The binder covers a surface of a SnoaL-like domain-containing protein from an Actinomycetes bacterium, formed by several strands and the helices and loops beside them. This surface mixes hydrophobic side chains with polar and charged ones. The binder is a nanobody, numbered sequentially along its chain rather than by an antibody scheme. All structures and binding outcomes here are computational predictions, and none comes from an assay.

Target sequence: MKPLDVMHALLKKVHEKDLDGLMSFLADDCTISQDRNELLVSGKDALREFYKGILDRHSEMKIELADNFTVGSVLAVREINHDMMVDGKPQDVDTVWIYQIVNGKVNLMHVFSPESATRHAIKNA

Starting nanobody: QVQLVESGGGLVQAGGSLRLSCAASGSIDGWFAIGWYRQAPGKQRELVAAIFFDGYILYADSVKGRFTLSRDNAKNTVYLQMNSLKPEDTAVYYCNVNSRGNYWGQGTQVTVSS

A model of the two together, with the target as the first chain:
Amino acid sequence: MKPLDVMHALLKKVHEKDLDGLMSFLADDCTISQDRNELLVSGKDALREFYKGILDRHSEMKIELADNFTVGSVLAVREINHDMMVDGKPQDVDTVWIYQIVNGKVNLMHVFSPESATRHAIKNA
Amino acid sequence: QVQLVESGGGLVQAGGSLRLSCAASGSIDGWFAIGWYRQAPGKQRELVAAIFFDGYILYADSVKGRFTLSRDNAKNTVYLQMNSLKPEDTAVYYCNVNSRGNYWGQGTQVTVSS
């Protein structure tokens, strides 16, 4: 399966609110990192808690892979998370992620900048 | 530009408590996660606790049940209540904000004597 096909299958589980199905796409040693590879979430138990929270708190969320490209096992994605509650207000959250996907499983997820106010920052730049 | 000011570190005996504060100067719009990392001499910086944009709080296994992260939305301040401190909690504690950019405080030393 191509990396993008794996991500579409994973996102289908997210939209179905199927936590077990979602977790089945994550490698045992999968991590979420930020900045200069600073670990944010590490390990299956922590990832399960993290995604359970996302699914529980954002029942109306729809994730769009707006822009993407693949180099080998690495998928770069502009994700738009529609209808997320941020500081008590519904809004679209526009973030950039890097995924490493090997043998149908996500090994690594890296978030660059979750720019929920990206439109404001871009106008000021 | 966001500046983070940590406070509340110090020397404490094992079993004691400390409360760390991180105050942000300016507005933190569009943040993904806010929390605390720590770094002991000769070790890699590790996550202690983080609060995500949706209110979810994640703790490192080594501090679960002993540390409590909280956020005062009105003051743009994040707190780390550290109870039942152990010598292995000795480290420099850094506030981190992942938002438009990635911002780090200067660090505050926590030393737990046995």

Each variant is made from the incumbent, the best design so far, and compared with it. All mutations are in the binder.

## Variant 1: Phe53Leu and Tyr56Asp

In CDR2, Phe53 rests on target Met84, and Tyr56 on target Glu49 and Phe50. In short, Phe53Leu with Tyr56Asp is predicted to bind far worse, and the starting design stays. No reliable binding pose emerges. Two aromatic rings are lost and a carboxylate is introduced near target Glu49, but these effects cannot be separated.

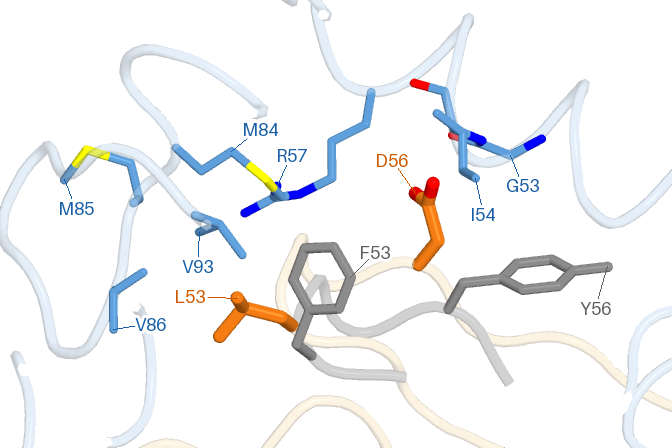
Phe53Leu and Tyr56Asp near target Arg57, Met84, Val86 and Val93, with old side chains gray, new ones orange and target residues blue. Throughout, dashed lines are the polar contacts of just the one model drawn; the text follows the consensus of the predictions, so the two can differ.

## Variant 2: Ala33Leu

Ala33 in CDR1 only grazes target Leu40. With Ala33Leu, predicted affinity increases, and this variant becomes the incumbent. Leu33 packs against target Gln34 and Leu40, and binder Leu58 also reaches Leu40, although binder Phe32 and Asn98 lose packing on target Trp97 and Gln34, respectively. The larger side chain probably fills space that alanine leaves empty.

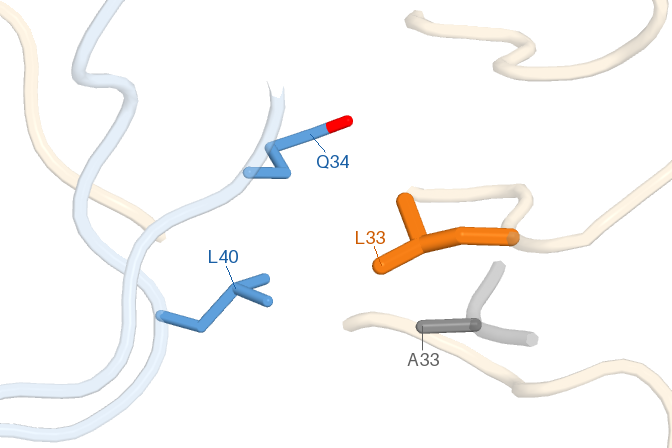
Ala33Leu with target Gln34 and Leu40.

## Variant 3: Phe32Tyr

Phe32 in CDR1 lies against target Val111. There is reason to expect that Phe32Tyr weakens binding, so it is dropped. Tyr32 leaves Val111 and merely brushes target Asp87. Binder Tyr37 also loses its hydrogen bond to the target Leu39 backbone, and binder Arg45 its salt bridge to target Glu38. The added hydroxyl may be hard to accommodate in this hydrophobic spot.

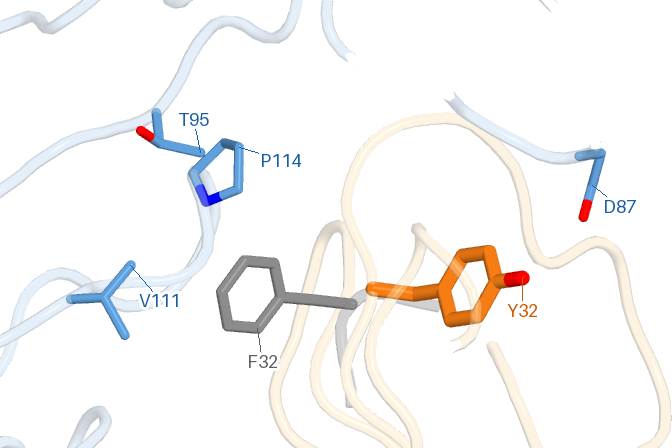
Phe32Tyr with target Asp87, Thr95, Val111 and Pro114.

## Variant 4: Asn98Gly

Asn98 in CDR3 hydrogen-bonds to target Gln34 and Ser113 and packs against the latter. Predicted binding after Asn98Gly is much weaker, and the incumbent stands. The complex cannot be placed with confidence. Glycine removes the side chain that occupies this site and may also loosen the loop.

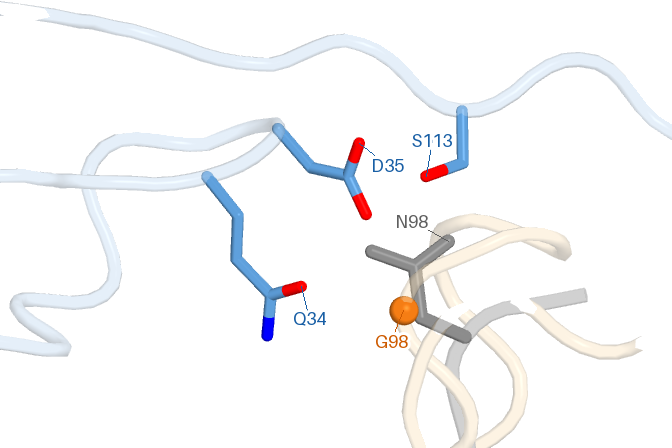
Asn98Gly with target Gln34, Asp35 and Ser113.

## Variant 5: Tyr56Pro

In the incumbent, Tyr56 lies against target Phe50 and Arg57. Here Tyr56Pro sharply lowers predicted binding and is discarded. No dependable pose is found. Proline lacks the broad aromatic face that covers these helical residues, and its constrained backbone could distort CDR2.

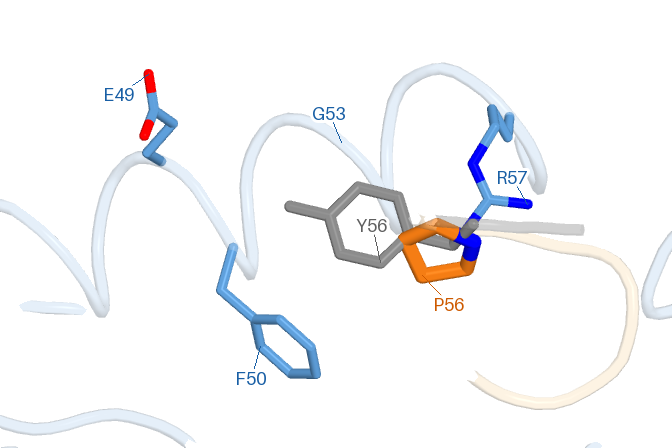
Tyr56Pro, laid onto the earlier design's pose, with target Glu49, Phe50 and Arg57.

## Variant 6: Tyr56Asp and Asn96Val

Tyr56 contacts target Phe50 and Arg57, while Asn96 in CDR3 hydrogen-bonds to target Gln34. The prediction for Tyr56Asp with Asn96Val is far worse binding, and neither is kept. The binder has no convincing placement. Aspartate is a poor packing partner for phenylalanine, and the valine side chain cannot hydrogen-bond, so either mutation could be responsible.

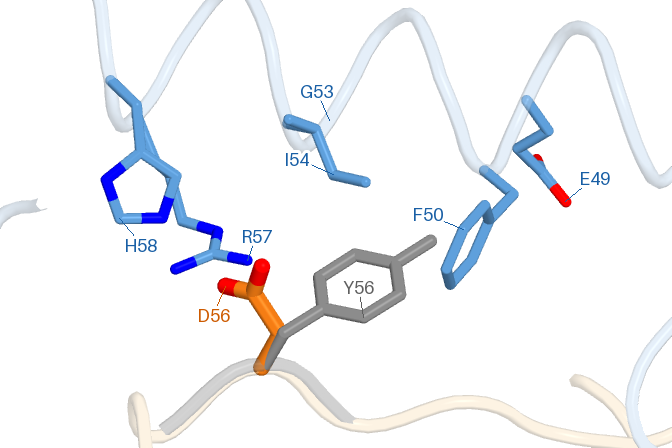
Tyr56Asp, laid onto the earlier design's pose, with target Glu49, Phe50, Arg57 and His58.

## Variant 7: Leu33Tyr and Tyr56Ser

Leu33 sits against target Gln34 and Leu40, and Tyr56 against target Phe50 and Arg57. With Leu33Tyr and Tyr56Ser, computed affinity falls far below that of the incumbent, which remains. The pose is too uncertain to assign contacts. Serine is probably too small to replace the ring at 56, though a polar hydroxyl at 33 may contribute.

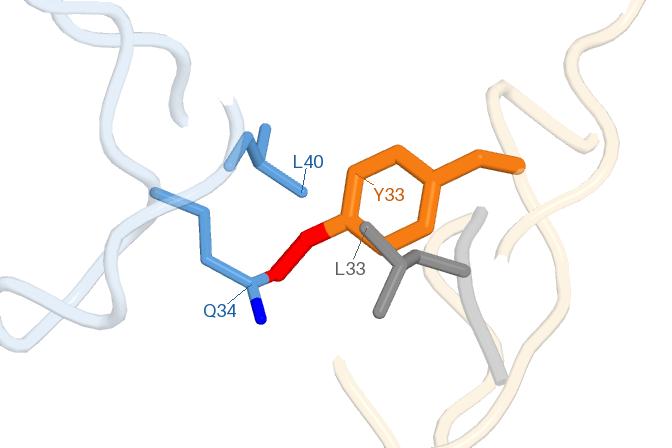
Leu33Tyr with target Gln34 and Leu40.

## Variant 8: Leu33Phe and Tyr56Phe

The same positions change, Leu33 on target Gln34 and Leu40, and Tyr56 on target Phe50 and Arg57. Leu33Phe with Tyr56Phe is expected to make binding neither appreciably stronger nor weaker, so the incumbent is retained. Both phenylalanines keep their predecessors' partners. Binder Asn102 gains a hydrogen bond to target Gln34, while binder Arg45 and Leu58 lose their contacts with target Glu38 and Leu40. The result suggests that the ring at 56 matters more than its hydroxyl, and that position 33 has room for a larger hydrophobic group.

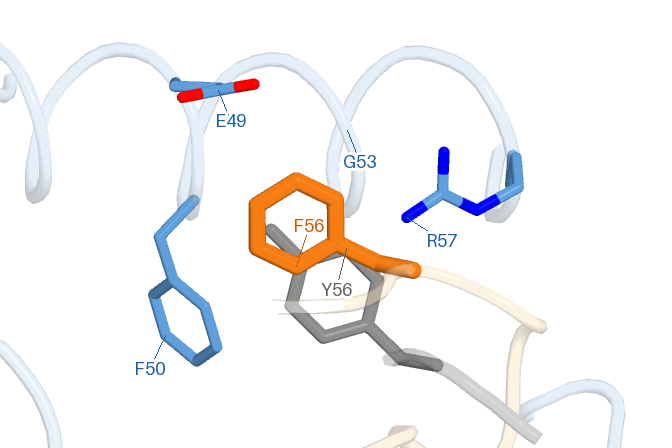
Tyr56Phe with target Glu49, Phe50 and Arg57.

## Variant 9: Ser99Gly and Gly101Ile

In CDR3, Ser99 lightly touches target Ser113 and Pro114, and Gly101 just reaches Ser113. Modelled binding after Ser99Gly and Gly101Ile is about the same, and the pair is not adopted. Gly99 makes a backbone hydrogen bond to target Ser113, and Ile101 packs against target Glu115 and Arg119, but the salt bridge from binder Arg45 to target Glu38 disappears. Gains and losses may cancel, or the new contacts may add little.

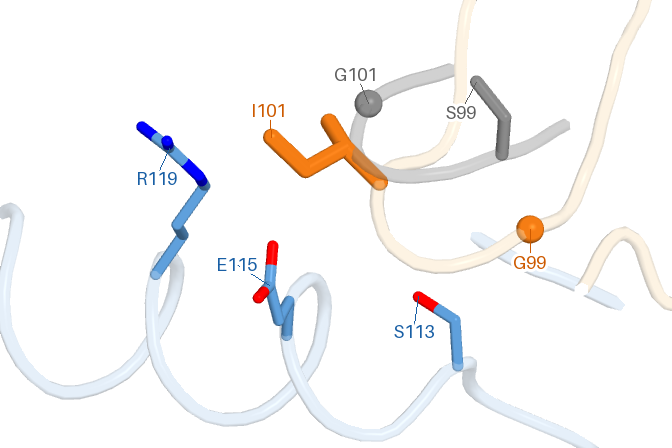
Gly101Ile and Ser99Gly with target Ser113, Glu115 and Arg119.

## Variant 10: Ile34Met and Asn102Thr

Ile34 in CDR1 has no persistent contact with the target, whereas Asn102 in CDR3 rests on target Asp35. Here Ile34Met with Asn102Thr raises predicted binding, and both join Leu33 in the new incumbent. Thr102 keeps the Asp35 contact and hydrogen-bonds to target Ser116 through both backbone and side chain. Binder Trp104 gains a hydrogen bond to target Asp35. Met34 makes no steady target contact, so threonine offers the more visible explanation, but an indirect effect of methionine cannot be excluded.

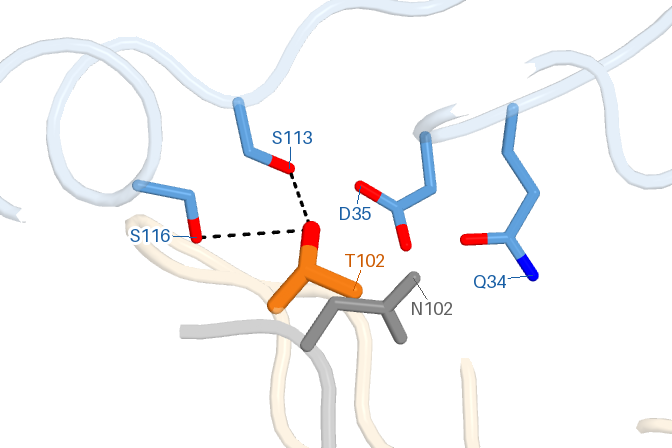
Asn102Thr with target Gln34, Asp35, Ser113 and Ser116.

## Variant 11: Thr102Lys

Thr102 touches target Asp35 and hydrogen-bonds to target Ser116. Put briefly, Thr102Lys is expected to bind far worse and is set aside. Lys102 forms salt bridges with target Asp35 and Glu38, but the pose shifts and the Ser116 bonds vanish. Binder Tyr37 and Trp104 lose their hydrogen bonds to the target Leu39 backbone and Asp35, while binder Phe32 and Asn98 pick up target Pro114 and Asp35. Complementary charge apparently does not repay the disruption caused by a long side chain.

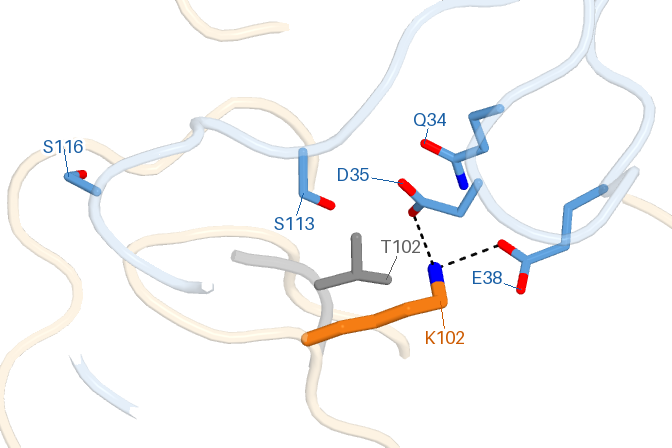
Thr102Lys with target Asp35, Glu38, Ser113 and Ser116.

## Variant 12: Phe53Glu

Phe53 now packs against target Met84, Val86 and Val93. With Phe53Glu, predicted affinity drops steeply, leaving the incumbent in place. No trustworthy pose results. A carboxylate in this hydrophobic patch would have to shed water with little to compensate, which plausibly explains the decline.

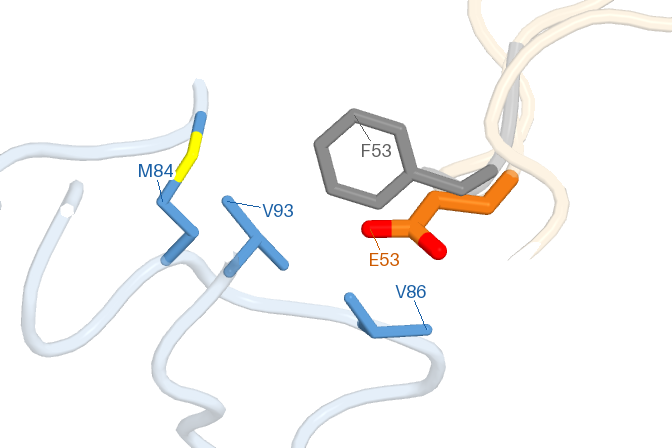
Phe53Glu, laid onto the earlier design's pose, with target Met84, Val86 and Val93.

## Variant 13: Thr102Ile

This mutation again replaces the threonine that contacts target Asp35 and Ser116. There is reason to expect weaker binding from Thr102Ile, and threonine stays. Ile102 packs against target Asp35 and Ser113 but makes neither hydrogen bond to Ser116. Since both residues are beta-branched, the comparison points to the hydroxyl or smaller size of threonine as its advantage.

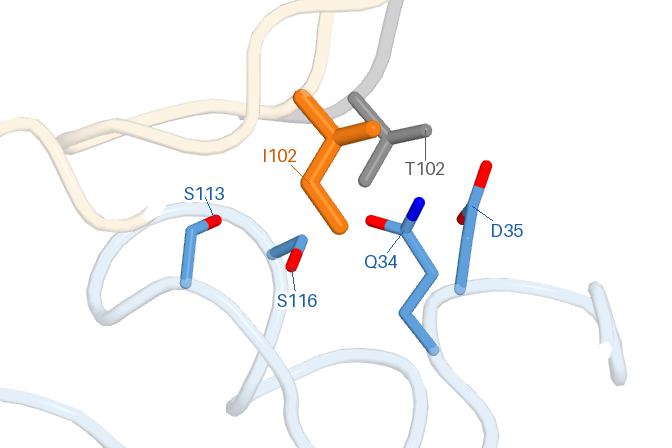
Thr102Ile with target Asp35, Ser113 and Ser116.

## Variant 14: Tyr56His and Thr102Gly

Tyr56 covers target Phe50 and Arg57, and Thr102 engages target Asp35 and Ser116. Computed binding after Tyr56His and Thr102Gly is much weaker, and neither is carried forward. His56 packs only on Phe50, Gly102 makes just a backbone hydrogen bond to target Ser113, and binder Trp104 loses its bond to target Asp35. New polar contacts from binder Asp54, Arg71 and Asn98 to target Arg57, Asp87 and Asp35, respectively, evidently do not compensate. Either smaller residue could account for the loss.

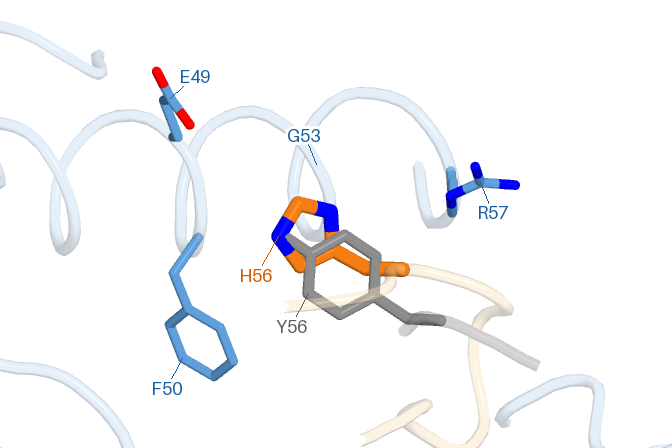
Tyr56His with target Glu49, Phe50 and Arg57.

## Variant 15: Tyr103Gln

Tyr103 in CDR3 makes only marginal contact with target Glu115. Here Tyr103Gln lowers predicted binding and is not retained. Gln103 has no lasting target contact, and neighboring binder Trp104 loses its hydrogen bond to target Asp35. Direct contacts explain little, though the tyrosine may help hold the loop in position.

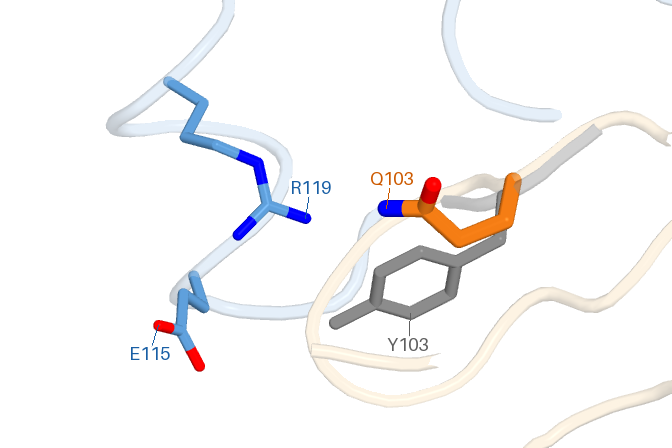
Tyr103Gln with target Glu115 and Arg119.

## Variant 16: Asn98Met and Arg100Ala

In CDR3, Asn98 hydrogen-bonds to target Gln34, while Arg100 packs on target Glu115 and shares a backbone-to-backbone hydrogen bond with it. In short, Asn98Met with Arg100Ala is predicted to bind better, and this variant becomes the incumbent. Met98 packs against target Gln34 and Ser113. Ala100 keeps the backbone bond to Glu115 and adds one to target Ser113, and binder Phe32 reaches target Val93. Packing seems able to replace hydrogen bonding at 98, and the backbone may be what matters at 100, although neither mutation is tested alone.

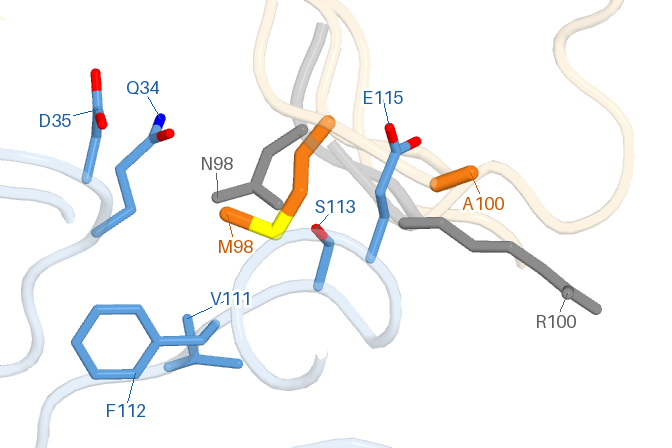
Arg100Ala and Asn98Met with target Gln34, Ser113 and Glu115.

## Final design and target preferences

The best design overall is variant 16, which carries Ala33Leu, Ile34Met, Asn98Met, Arg100Ala and Asn102Thr. It is predicted to bind far better than the starting nanobody, and its interface is modelled with confidence.

Final sequence: QVQLVESGGGLVQAGGSLRLSCAASGSIDGWFLMGWYRQAPGKQRELVAAIFFDGYILYADSVKGRFTLSRDNAKNTVYLQMNSLKPEDTAVYYCNVMSAGTYWGQGTQVTVSS

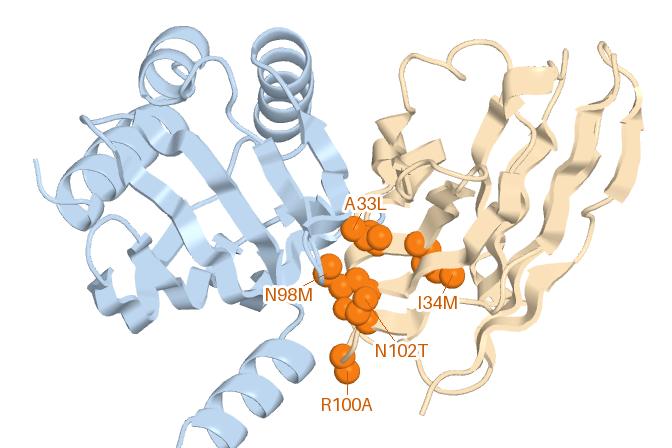
The whole final complex, with the target pale blue, the binder pale orange and side chains that differ from the start as orange spheres.

The predictions favor hydrophobic coverage by CDR1 and CDR2. Binder Phe32 lies on target Val93, Thr95 and Val111, and Phe53 on target Met84, Val86 and Val93. Position 33 suits leucine, or possibly phenylalanine, against target Leu40. Position 56 appears to need a tyrosine or phenylalanine ring over target Phe50 and Arg57.

Around CDR3, the predictions favor a side chain that occupies position 98, such as methionine, and backbone hydrogen bonds from positions 100 and 101 to the target segment from Ser113 to Glu115. Tyrosine is preferred to glutamine at 103. Threonine is the best-supported choice at 102, although the final model shows only its packing on target Asp35, without the Ser116 bonds. Binder Tyr37, Asn96 and Trp104 supply hydrogen bonds to target Gln34, Asp35 and the Leu39 backbone, and binder Asp54 pairs with target Arg57 and His58, but none of these is tested in isolation.

The predictions argue against a hydroxyl on the ring at 32, an acidic residue at 53, proline and probably other small or polar replacements at 56, glycine at 98, and isoleucine or lysine at 102, even though lysine finds acidic partners there.